How does a small helical protein grip a patch that is partly oily and partly charged? This site, on a DUF4476 domain-containing protein from Cytophagales, sets exposed aromatic rings beside acidic and polar side chains. A binder has to cover the rings without stranding those neighbours away from water.

The target sequence: MQQITTTMMLTWVCLLSLEISGSGLQAYAQECKQPMSELVFNQHKQQLERESFEEDRMKMATTFIKQQKCMKVSQVKSVIKMLNFEDNQLAFAKLAYQFVHDPENYQEVIAIFTEAPTRKTLTRFISKRK

The starting design, a 79-residue minibinder: DDDDDDEDDDEEVLRFKRALAKARVEVEKSLSPEERKRFRSRAKMVFRMFVGMYRRNRSLDPALLVEMAEAFFRAIAAQ

A model of the two together, with the target as the first chain:
């Protein structure tokens, strides 16, 4: 009885010590320095192409960028071009800004939008998040 | 969704699905974002119905089925 209890306590302490050490190294937030490979992105694009409904494309694209946390402007533009409605395109463009590798190129995303009020809205959104 | 999860669909069915999706988008273009939100569930039901009909009977004319589906999409959008 005592030996089993003591062994379980020591095992627990060792496991906790290892977890604490690993957690300390992961405490620093990683910048978006390493965008996904074109292979990974092309697989995502193929999955998006198979979705018949734009609402499902939006859900898939949103989930993907939140998981990857790092996309190039060129990749963001590719996803936006697979959407048909400006409100969805704008919503994704706003979301993607926080996960973009090259934010200095985001004018290229703004330029996709043909409606001046939409471009102004996205420009204002980005300026508030510098 | 359910339609896109069927990996056994051949190119003929995939082409039909793309034509249906295009017809749906053409109707949706006249809708506000709120109207599109209300349109979704019924439009998905119509889409699945016509895909199911074509899967079960390839002798049906896909162009005619798309035309019929568009009429349903327009009726839903008018509500």
């Amino acid at each position: 009885m005592q030996q089993i209890t003591t062994t379980m306590m020591l095992t627990w302490v060792c496991l906790l010590s290892l977890e604490i050490s690993g957690s300390g190294l992961q405490a620093y937030a990683q910048e978006c320095k390493q965008p996904m490979s074109e292979l990974v992105f092309n697989q995502h694009k193929q999955q998006l192409e198979r979705e018949s409904f734009e609402e499902d494309r939006m859900k898939m694209a949103t989930t993907f960028i939140k998981q990857q946390k790092c996309m190039k402007v060129s990749q963001v533009k590719s996803v936006i071009k697979m959407l048909n409605f400006e409100d969805n395109q704008l919503a994704f463009a706003k979301l993607a800004y926080q996960f973009v590798h090259d934010p200095e190129n985001y004018q290229e995303v703004i330029a996709i939008f043909t409606e001046a009020p939409t471009r102004k809205t996205l420009t204002r959104f980005i300026s508030k998040r510098k | 969704d359910d339609d896109d999860d069927d990996e056994d669909d051949d190119e003929e069915v995939l082409r039909f699905k793309r034509a249906l999706a295009k017809a749906r988008v053409e109707v949706e273009k006249s809708l506000s974002p709120e109207e599109r939100k209300r349109f979704r569930s019924r439009a998905k039901m119509v889409f699945r119905m016509f895909v199911g009909m074509y899967r079960r009977n390839r002798s049906l004319d896909p162009a005619l089925l798309v035309e019929m589906a568009e009429a349903f999409f327009r009726a839903i959008a008018a509500q």

The target offers S52, F53, N84 and F85 on loops, and E55, D56, D87 and N88 on helices. The binder meets this site mainly with its second and third helices. Each trial mutates the best design so far, called the baseline, and is compared with it. All structures and binding changes here are computed by a model that predicts each variant's complex, and none is measured.

Trial 1. What does R40→S/V51→I do in the binder's third helix?

Result: Predicted affinity decreases. In the baseline, R40 rests against target E55, while V51 has no stable contact. The variant has no reliable docking position. Serine may be too short to reach E55, but the two mutations cannot be separated.

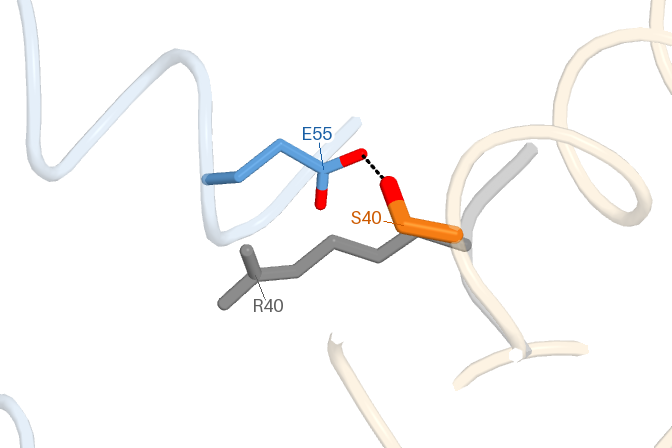
R40→S near target E55, with the old side chain in gray, the new one in orange and target residues in blue. Only one of the repeated predictions is pictured each time, with dashes for its possible hydrogen bonds; the description keeps to bonds found in a majority of the models.

Trial 2. How does the binder respond to D4→Y/K44→E?

Result: The pair is predicted to be very damaging. K44, in the third helix, lies against target F53 and E55 and forms salt bridges with E55 and D56. D4, in the first, has no lasting contact. The model cannot place the variant with confidence. Repulsion between E44 and the target's acids is a plausible cause, although Y4 may contribute.

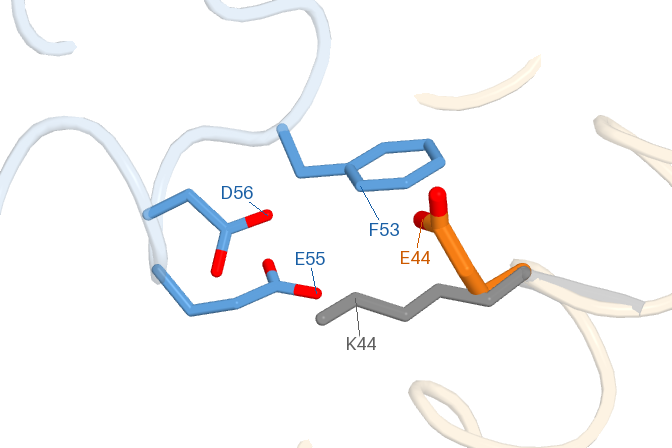
K44→E beside target F53, E55 and D56, with the variant laid onto the baseline pose.

Trial 3. What about K17→R in the second helix?

Result: The variant is predicted to bind far more weakly. K17 only grazes target S52, and arginine keeps its charge, yet no dependable complex emerges. The contacts do not explain a loss this large.

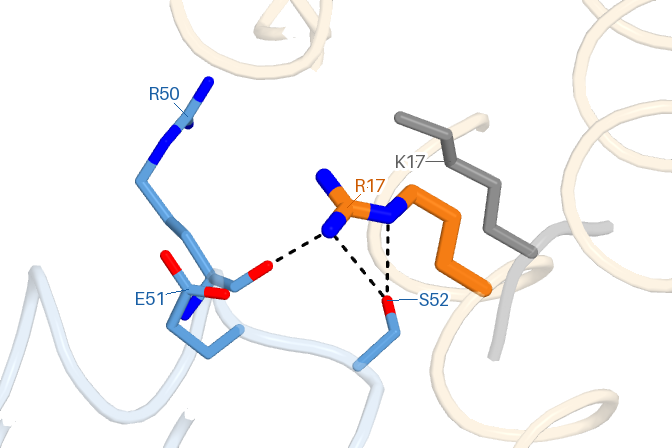
K17→R near target R50, E51 and S52.

Trial 4. What happens with two new aromatics, R24→W/K44→Y?

Result: There is a large predicted loss. R24, on the second helix, resembles K44 in leaning on target F53 and pairing with E55. Aromatic rings could in principle stack on F53, but neither of these supplies a positive charge, and the docking becomes uncertain. The acids probably miss their partners.

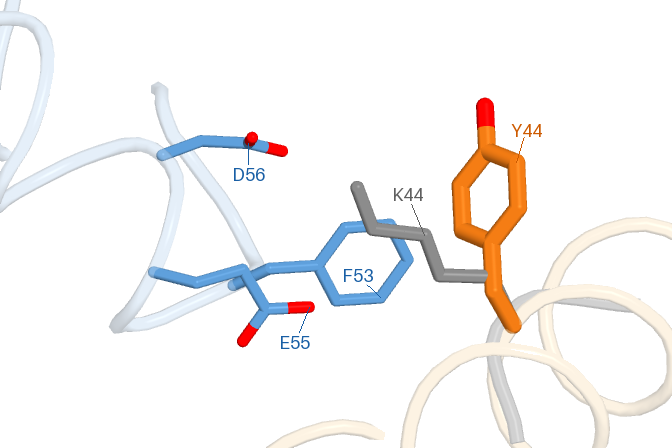
K44→Y beside target F53, E55 and D56, with the variant overlaid on the baseline pose.

Trial 5. How does K44→L fare alone?

Result: It is expected to hurt badly, and the model finds no convincing pose. Leucine offers a greasy surface for target F53 but cannot form lysine's salt bridges with E55 and D56. This single mutation suggests that hydrophobic contact is not enough at position 44.

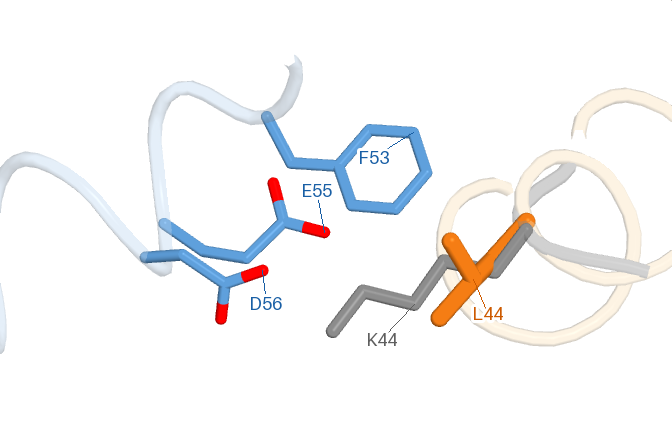
K44→L with target F53, E55 and D56, shown on the baseline pose.

Trial 6. What is the effect of R24→E?

Result: Predicted affinity decreases sharply. Arginine covers part of target F53 and bridges to E55, whereas the glutamate variant has no trustworthy placement. The likely reason is that a shorter, negative side chain turns attraction to E55 into repulsion.

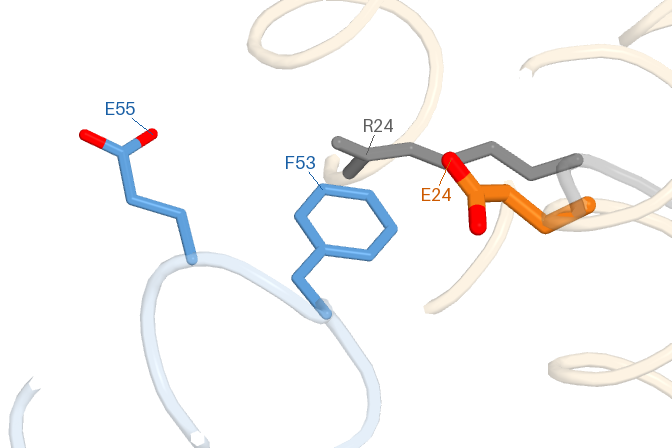
R24→E beside target F53 and E55.

Trial 7. Where does D4→E/E28→K lead?

Result: This pair is predicted to be highly damaging, leaving the complex ill defined. D4 has no regular target partner, while E28, on the second helix, sits against target F85. The charge reversal at that contact is the stronger suspect, though the trial does not isolate it.

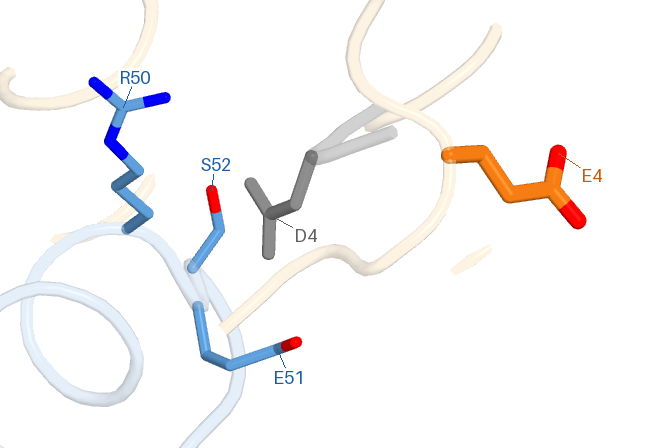
D4→E with target R50, E51 and S52, the variant superposed on the baseline pose.

Trial 8. What do K17→I/V25→A do to the second helix?

Result: The variant is predicted to bind much more weakly and has no settled pose. V25 normally nestles against target N84, and alanine may leave a gap there. K17, at the edge near S52, has already proved sensitive, so either mutation could be responsible.

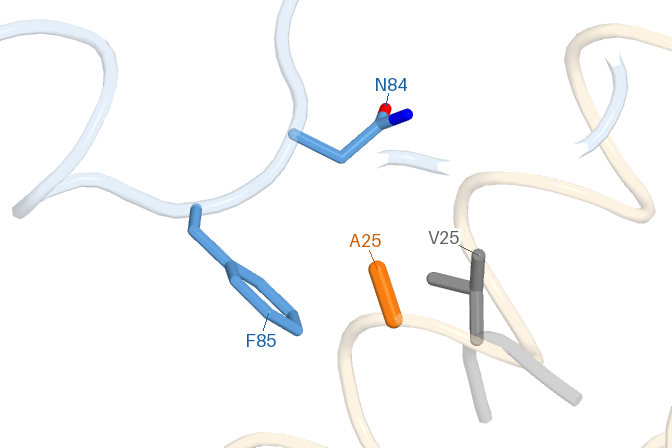
V25→A near target N84 and F85.

Trial 9. How about E28→R/K44→N?

Result: A large predicted loss follows, again without a reliable complex. The mutations reverse the charge beside target F85 and remove the one facing E55 and D56. Asparagine can hydrogen-bond, but is short and neutral. Its failure would fit the other substitutions at 44, although R28 may share the blame.

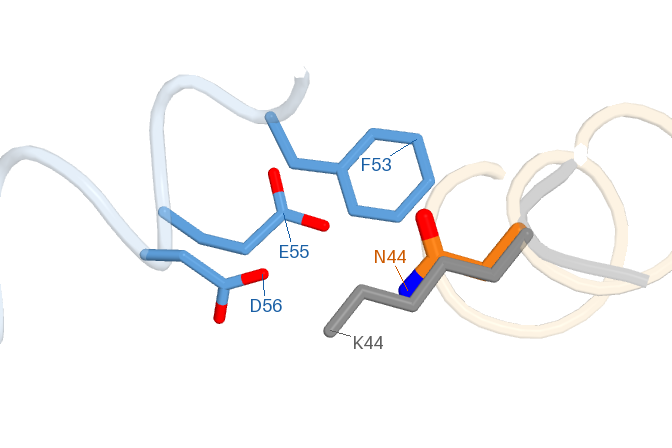
K44→N beside target F53, E55 and D56, with the variant placed on the baseline pose.

Trial 10. What does K44→R do?

Result: The binder is predicted to bind more tightly, and this becomes the baseline. Like lysine, R44 touches target F53 and E55 and forms salt bridges with E55 and D56. Since the partners are unchanged, the gain may come from geometry: arginine's flat guanidinium group spreads its charge over several hydrogen-bond donors, which suits neighbouring carboxylates.

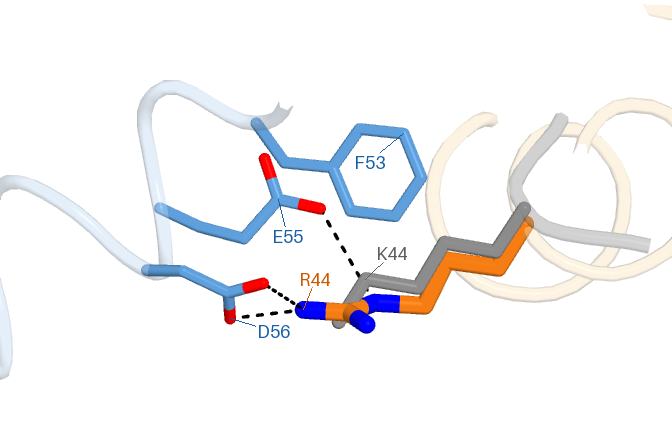
K44→R with target F53, E55 and D56.

Trial 11. What comes of D2→N/L14→I, in the first and second helices?

Result: The pair is predicted to be advantageous, and both mutations are carried forward. Neither position holds a stable target contact before or after. Elsewhere, R44 stops packing against target E55 but keeps its salt bridges. These contacts do not account for the gain, and neither mutation can claim it alone.

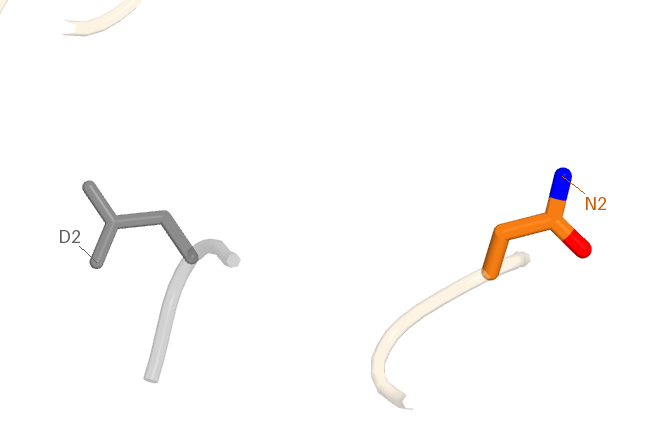
D2→N, with the old binder laid onto the new pose and no target residue close enough to draw.

Trial 12. Does D5→N in the first helix matter?

Result: It is predicted to be tolerated, with essentially no change, so the baseline keeps D5. Neither side chain engages the target consistently, and this charge appears dispensable.

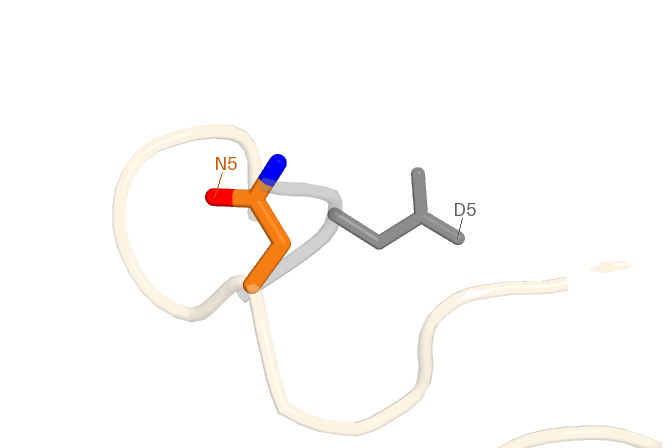
D5→N, with no target residue near enough to show.

Trial 13. What follows from E28→Q?

Result: Predicted affinity decreases steeply. E28 lies against target F85, and glutamine is almost the same shape, yet the variant cannot be docked with confidence. Lysine, arginine and glutamine all remove the negative charge here, which suggests that it matters. No salt bridge to the target explains why.

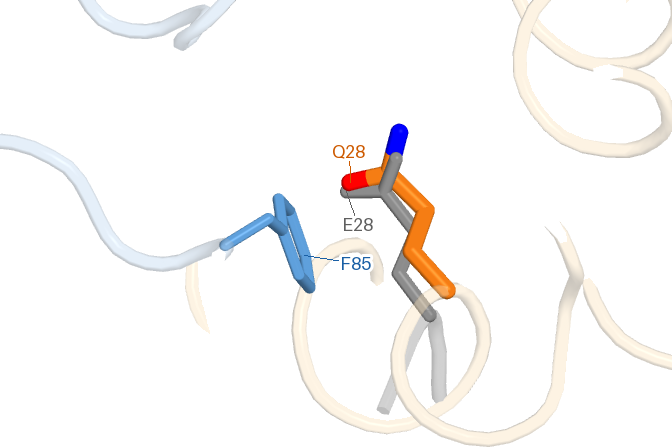
E28→Q beside target F85.

Trial 14. What does the combination D5→N/A43→F do?

Result: It is expected to hurt severely, and no clear pose remains. Neither original residue has a persistent target contact. Because D5→N alone makes little difference on this baseline, A43→F is the likely cause. A bulky ring next to binder R44 might disturb the third helix's packing or its approach to the target.

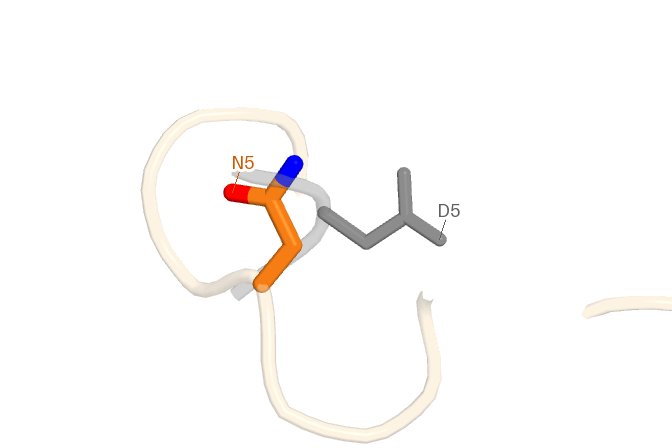
D5→N, with the variant overlaid on the baseline pose and no target residue in drawing range.

Trial 15. How does the second helix take F16→L/K22→A?

Result: There is a predicted gain, and both mutations join the baseline. Neither position makes a steady contact with the target in either design. Leucine and alanine both favor helices, so the pair might stabilize the binding surface indirectly, but the contacts offer no explanation.

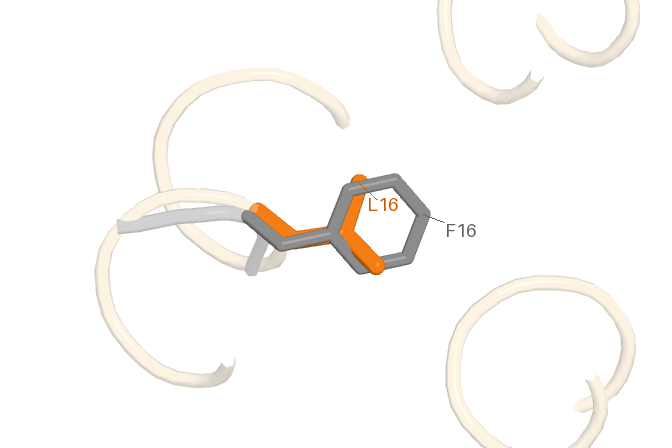
F16→L, with no target residue close enough to appear.

Trial 16. What does E28→Q do on this baseline?

Result: It is predicted to be very damaging here too, and E28 stays. This time Q28 still touches target F85, but the binder shifts position. Merely touching the ring seems insufficient, and the carboxylate may help set how the binder sits.

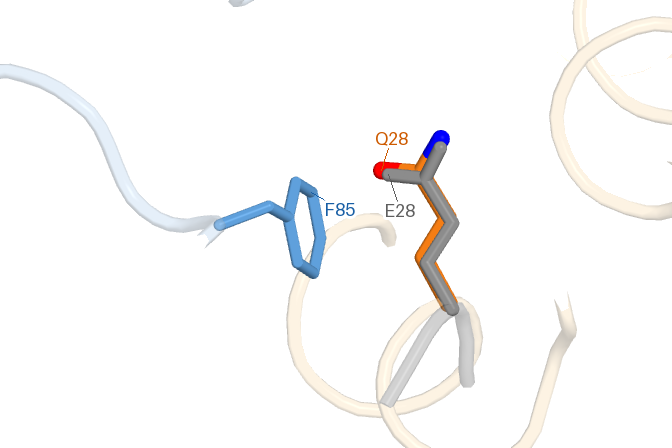
E28→Q next to target F85.

The best design is the one from trial 15, carrying D2→N/L14→I/F16→L/K22→A/K44→R. It is predicted to bind far more tightly than the start, with a confidently modelled interface.

Its sequence: DNDDDDEDDDEEVIRLKRALAAARVEVEKSLSPEERKRFRSRARMVFRMFVGMYRRNRSLDPALLVEMAEAFFRAIAAQ

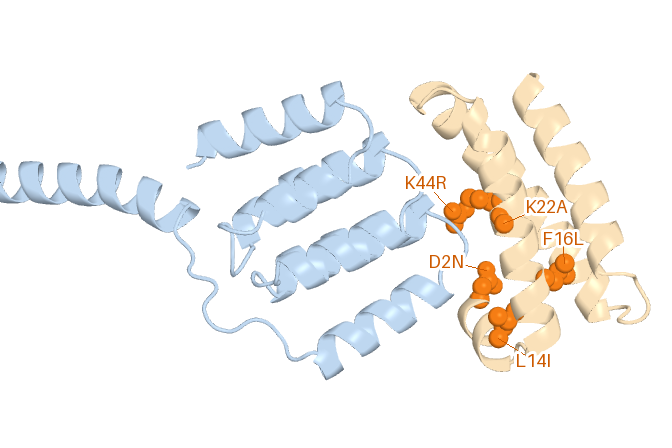
The final complex, with the target in pale blue, the binder in pale orange and the side chains that differ from the start as orange spheres.

For this target, the predictions favor long, positive side chains that can lie against a ring while reaching an acid. Binder R24 spans target F53 and E55, and R44 spans F53, E55 and D56, where arginine is preferred to lysine. R40 also rests on E55. R36 makes a similar arrangement with F85 and D87, although it is never mutated. Around these, the modelled interface uses F47 against target S52 and F53, a small A21 against S52, V25 against N84, and glutamate at 28 against F85.

The predictions argue against an acid at binder position 24, giving up the positive charge at 44, neutralizing or reversing E28, replacing K17, and probably adding bulk at 43. Shortening R40 or V25 is also suspect, though neither is tested alone. With those positions preserved, modest substitutions away from the interface can bring further predicted gains.